Changes to a minibinder against a YCII-related domain-containing protein

The target was a YCII-related domain-containing protein, or possibly one domain of it.

Target sequence: MKFLMLVFSDPARSSDEEPPVPIEQWVEEAYGSGKATDGDRLRPSAEARTIRRRDGEVRVTDGPATPAHVEIAGFDILECADMEEAIALAGRHPMATAGIIELRPAWPLDL

Starting binder sequence: EEEEEEEEESDEEYLERLRRRLRRVLQRLRFYYDPNADYTDEEIDEIVEGILERVAERMERRRR

Predicted complex (target, then binder):
Amino acid sequence: MKFLMLVFSDPARSSDEEPPVPIEQWVEEAYGSGKATDGDRLRPSAEARTIRRRDGEVRVTDGPATPAHVEIAGFDILECADMEEAIALAGRHPMATAGIIELRPAWPLDL
Amino acid sequence: EEEEEEEEESDEEYLERLRRRLRRVLQRLRFYYDPNADYTDEEIDEIVEGILERVAERMERRRR
């Protein structure tokens, strides 16, 4: 199963809690095994552009489509057997401790 | 014999793609916690090479 893993910074969380595994161990477990296949960090949401087409006209506004209390800071694409495995992997990610992680299971087309 | 004729990506191409990803991910995670993180660029490279070596060994075992 494919998952979009969204990584958020959480300005309300101010904690010195250590992640359950070192960063390099998580990277080997996720990317070294093929359970994570791609990912990157994202620039601040203020640099986003929102695009709409209305009455045949393209309209571009600065910023994200949905204002949020927390900032999306990055993403990973996971390939896990199921949601349980994806949760376990995401839960060991350092940003699960320092921030917030959201998993969105992909819904592939039947083509 | 190790012919992988129908696959588009060789083991070596896969490992090179993985190297680039590992570097990016480790640099990203360092940035999230501390721009002055414990890892230097040299330390990131050492970690990446260690991971790649273990991955390559697992790939070799599967072919034996």

Every structure and every effect on binding described here was computed, not measured.

The first candidate carried I51→A, in the binder's third helix, and came out behind the starting design in the prediction. The isoleucine had rested against target E28. With alanine, the binder could not be placed reliably, so there were no new contacts to inspect, although lost packing was a plausible cause. The starting design remained the incumbent, the best so far.

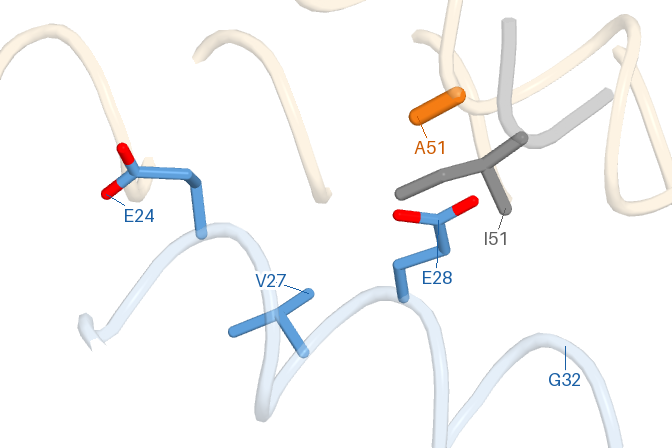
Binder I51→A near target E24, V27, E28 and G32, with the old side chain in gray, the new one in orange and target residues in blue. Only one of the repeated predictions is pictured each time, with dashes for its possible hydrogen bonds; only those that persist from model to model count as bonds in the text.

L29→Y, in the second helix, left predicted binding about the same. The tyrosine kept the leucine's contact with target I23 and added hydrogen bonds to target D76 and the backbone of F75. Nearby, binder Y33 traded target P19 for H93 and M95. Burying a polar group costs it its bonds to water, which may have offset the gain. The change was set aside.

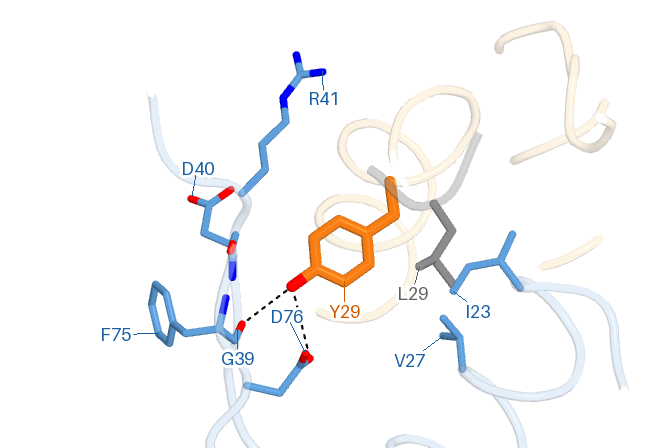
Binder L29→Y among target I23, F75 and D76.

Y32→I, further along that helix, was predicted to impair binding. The tyrosine had lain among target V7, R41, A73 and M95, and the isoleucine version found no dependable position on the target. A short, branched side chain probably could not span that surface as a ring did. The incumbent stayed.

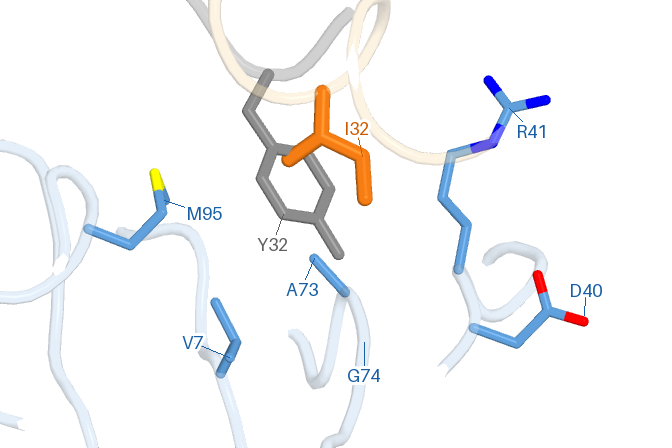
Binder Y32→I with target V7, R41, A73 and M95.

With I51→L, the candidate fell behind in the prediction and was dropped. Where isoleucine had met target E28, leucine gave no trustworthy model of the complex. The two are equal in size and similarly hydrophobic, so this result and the alanine one suggested that shape mattered here.

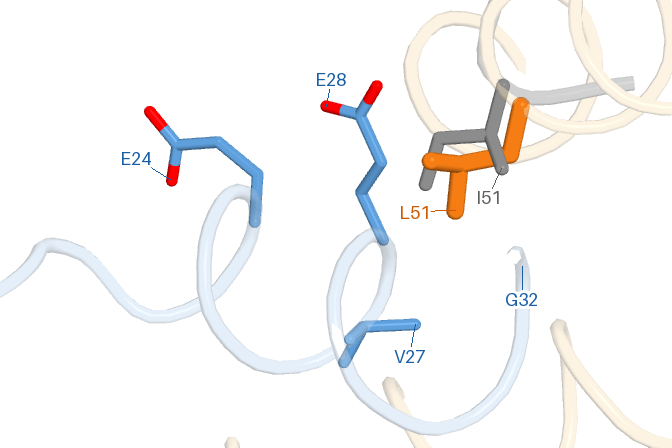
Binder I51→L beside target E24, V27, E28 and G32.

The pair V25→I/F31→A, both in the second helix, was predicted to impair binding. Binder V25 had sat against target V27 and Y31, while binder F31 had only grazed target R41. The new placement was too uncertain to read. Crowding at position 25 or loss of the ring at 31 could have been responsible, and neither change was kept.

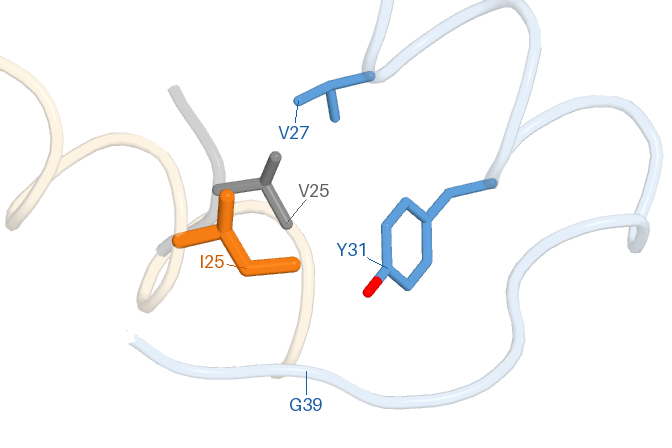
Binder V25→I facing target V27, Y31 and G39.

E3→P/R21→K came out ahead in the prediction. Position 3, in the first helix, made no lasting contact with the target before or after. In the second helix, R21 had leaned on target Y31, whereas K21 formed a hydrogen bond to the backbone of target T37. A lysine's amino group suits an exposed backbone carbonyl, but the paired changes could not be credited separately. Both entered the new incumbent.

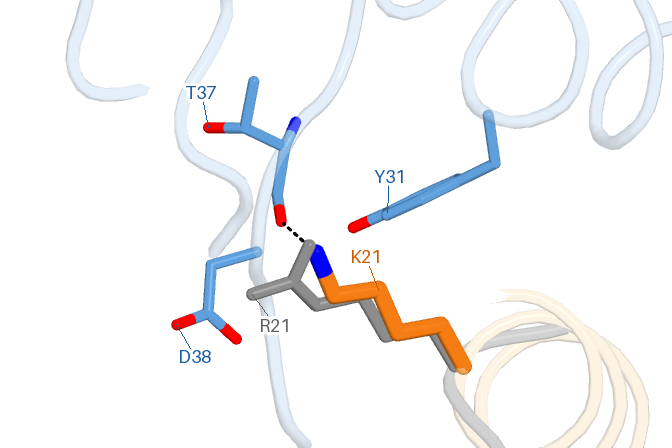
Binder R21→K near target Y31, T37 and D38.

On that background, V25→A was predicted to improve binding, and it was carried forward. Alanine still touched target V27 and Y31, as valine had. Around it, binder L22 gained contact with target Y31, and binder L29 with target P94. Binder R28 exchanged hydrogen bonds to the target backbone at D40 and F75 for one at G39, and binder Y32 lost its bond to the backbone of target A73. The smaller side chain may have let the helix settle more comfortably, which would also fit the earlier result with isoleucine.

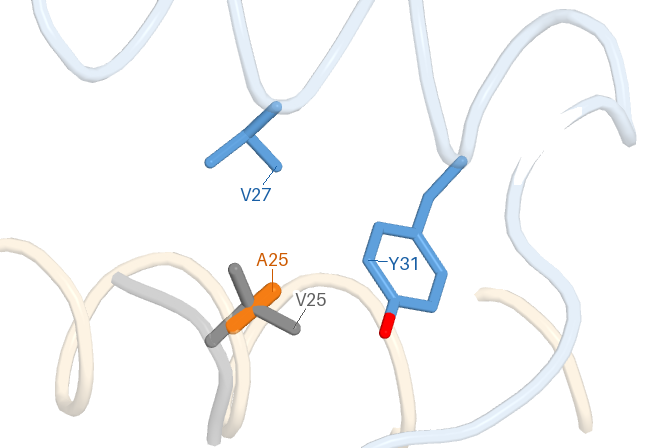
Binder V25→A against target V27 and Y31.

Y33→L, at the end of the second helix, came out far ahead in the prediction and became the incumbent. The tyrosine had hydrogen-bonded to target E18 and touched P19, I23 and P94. In this model the leucine kept only P94, so the contacts alone did not explain the gain. Perhaps a compact, nonpolar side chain fitted this hydrophobic patch with less strain.

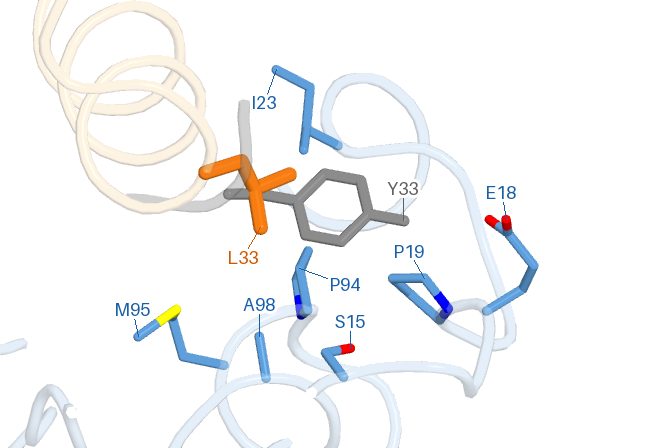
Binder Y33→L with target E18, P19, I23 and P94.

R30→N/I51→A was predicted to impair binding severely. In the second helix, N30 lost the arginine's contact with target I23, and in the third, A51 met target E24 in place of E28. The whole binder shifted: its L22 moved onto target E24 and V27, its L18 and A25 left target Y31, and its K21 no longer lay against target T37. This agreed with the earlier sensitivity of position 51, though N30 may have contributed. Both changes were discarded.

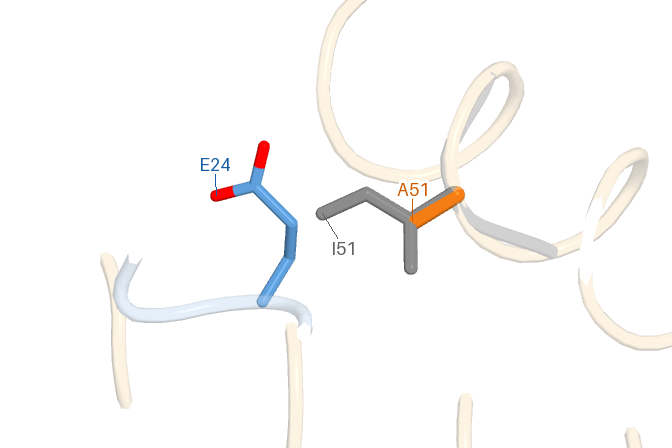
Binder I51→A near target E24, with the old binder overlaid on the new pose.

L22→F, in the second helix, put the candidate far behind in the prediction. Leucine had touched target Y31, and phenylalanine reached V27 and G32 as well. However, binder L18 lost target Y31, binder L29 lost target W26, and binder V55 lost target G32. The ring seemed to win its contacts at the expense of the surrounding interface, and leucine stayed.

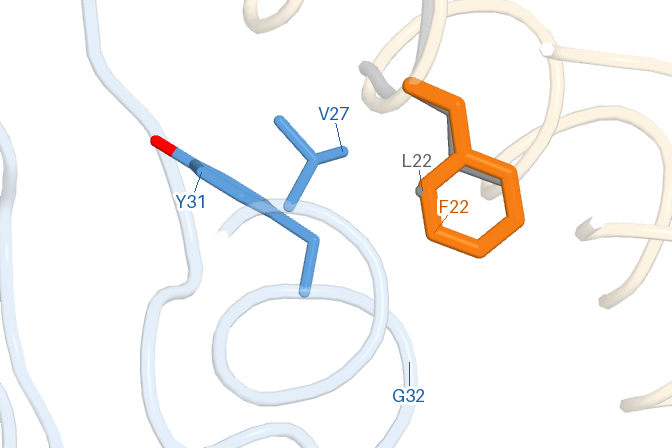
Binder L22→F beside target V27, Y31 and G32.

K21→L/Y39→F finished about level with the incumbent in the prediction and was not adopted. L21 still lay against target Y31 and T37 but could not make the lysine's backbone hydrogen bond. In the binder's loop, Y39 had only brushed target I23 and E24, while F39 settled onto I23. Either that hydrogen bond mattered little or the new packing made up for it.

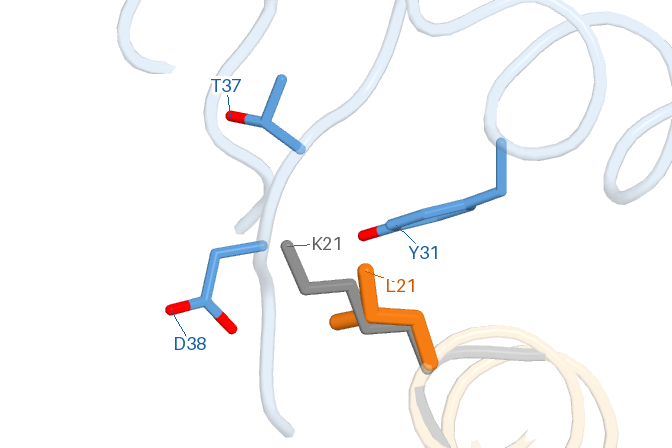
Binder K21→L near target Y31, T37 and D38.

D38→A, in the same loop, was predicted to improve binding and joined the incumbent. Neither side chain touched the target consistently, so the contacts offered no explanation. Removing a negative charge may have eased repulsion from this acidic target, or the loop's preferred shape may have changed.

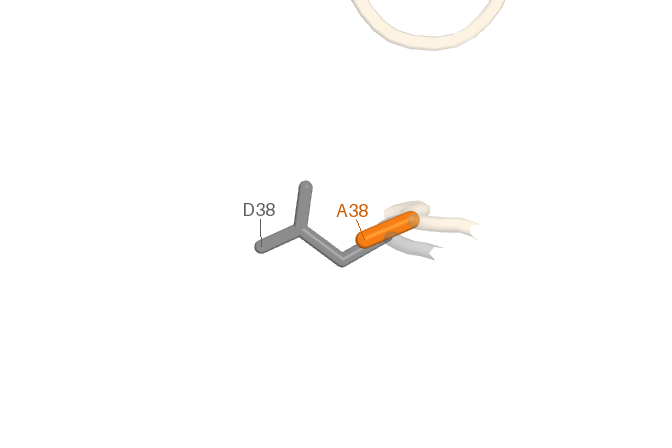
Binder D38→A, with no target residue close enough to be drawn.

The candidate with R30→S came out behind in the prediction. Arginine and serine each only skimmed target I23, and binder Y39 gained contact with that residue, which left the cause unclear. Arginine's positive charge or its greater tendency to form a helix might have helped, and the earlier asparagine would have given up both as well. R30 was retained.

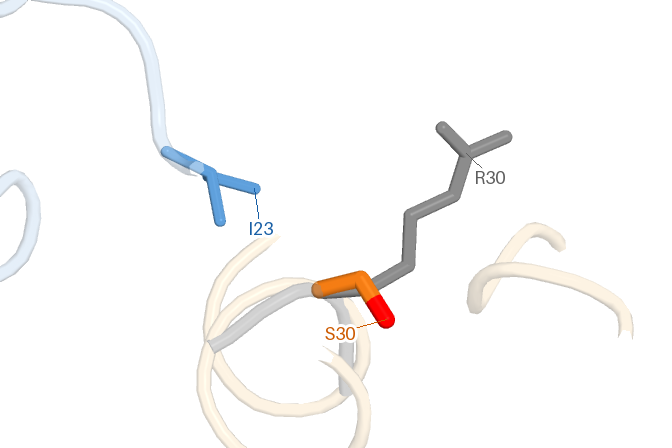
Binder R30→S next to target I23.

Y32→I, now made on the current incumbent, was again predicted to impair binding. The tyrosine had contacted target V7, A73, G74, H93 and M95. Isoleucine held A73 and M95 and picked up R41, but lost the rest, while binder L18 and K21 came away from target Y31. This supported the idea that the ring's reach mattered, and the tyrosine remained.

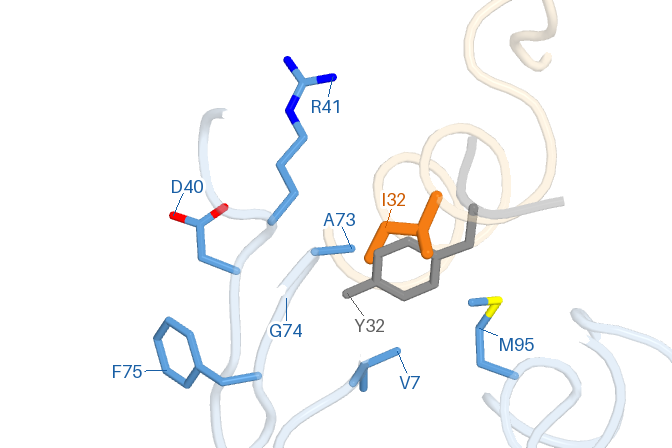
Binder Y32→I among target V7, R41, A73, G74 and M95.

For E2→Y/L29→Y, the prediction was a large loss of binding, so the incumbent stood. Position 2, near the binder's amino terminus, had no stable target contact in either form. L29 had nestled among target I23, W26, H93 and P94. Y29 gave up W26 and P94, reached target V7 and hydrogen-bonded to D76, while binder Y32 lost target H93. Since L29→Y alone had been neutral earlier, either the revised interface tolerated the ring less well or Y2 carried a cost of its own.

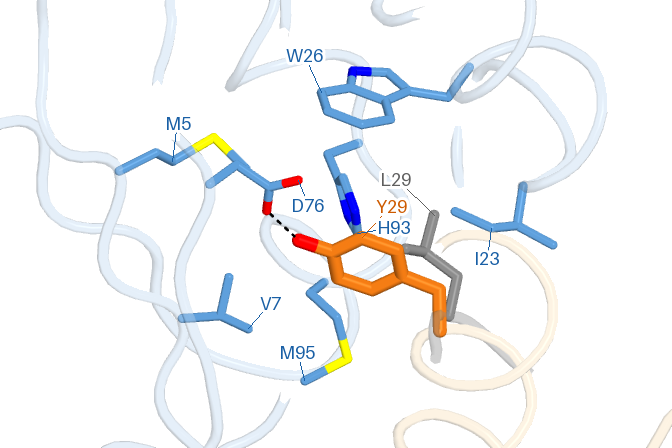
Binder L29→Y with target V7, I23, W26, D76 and H93.

N36→D, in the loop after the second helix, made little difference to predicted binding and was not kept. Neither residue engaged the target steadily. Adding a negative charge here had no clear cost, which cautioned against explaining the results at positions 30 and 38 by net charge alone.

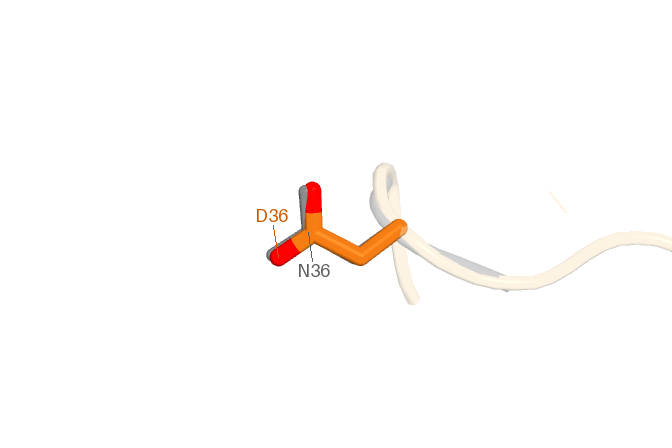
Binder N36→D, with no target residue near enough to be shown.

The best design overall carried E3→P/R21→K/V25→A/Y33→L/D38→A. It came out far ahead of the start in the prediction, and its interface was modelled with confidence.

Final binder sequence: EEPEEEEEESDEEYLERLRRKLRRALQRLRFYLDPNAAYTDEEIDEIVEGILERVAERMERRRR

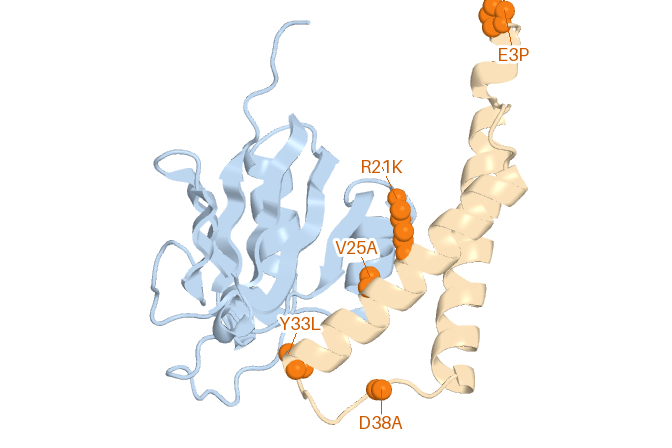
The whole final complex, with the target in pale blue, the binder in pale orange and side chains that differ from the start as orange spheres.

What the predictions favored against this target was a closely fitting second helix. Binder L18, K21, A25 and L26 covered the target helix bearing E24, V27 and Y31, with a small side chain preferred at 25 and the lysine also reaching the backbone of target T37. Leucines at binder positions 29 and 33 suited the hydrophobic surface around target I23 and P94, and position 32 did better with tyrosine, spanning target V7, A73, H93 and M95, than with isoleucine.

Positive side chains met the target's acids in the final model, although these were never varied: binder R28 formed a salt bridge with target D76, and binder R54 and R58 did so with target E28. Beside those two arginines, the predictions favored isoleucine at binder position 51. They also preferred arginine at 30 and alanine at 38, despite little or no direct contact.

The predictions argued against enlarging binder L22 to phenylalanine, restoring tyrosine at 33, or replacing I51 even with leucine, and they gave no reward for tyrosine at 29. Extra contacts or hydrogen bonds at a single position were a poor guide to predicted binding, which seemed to depend more on how well the helix fitted as a whole.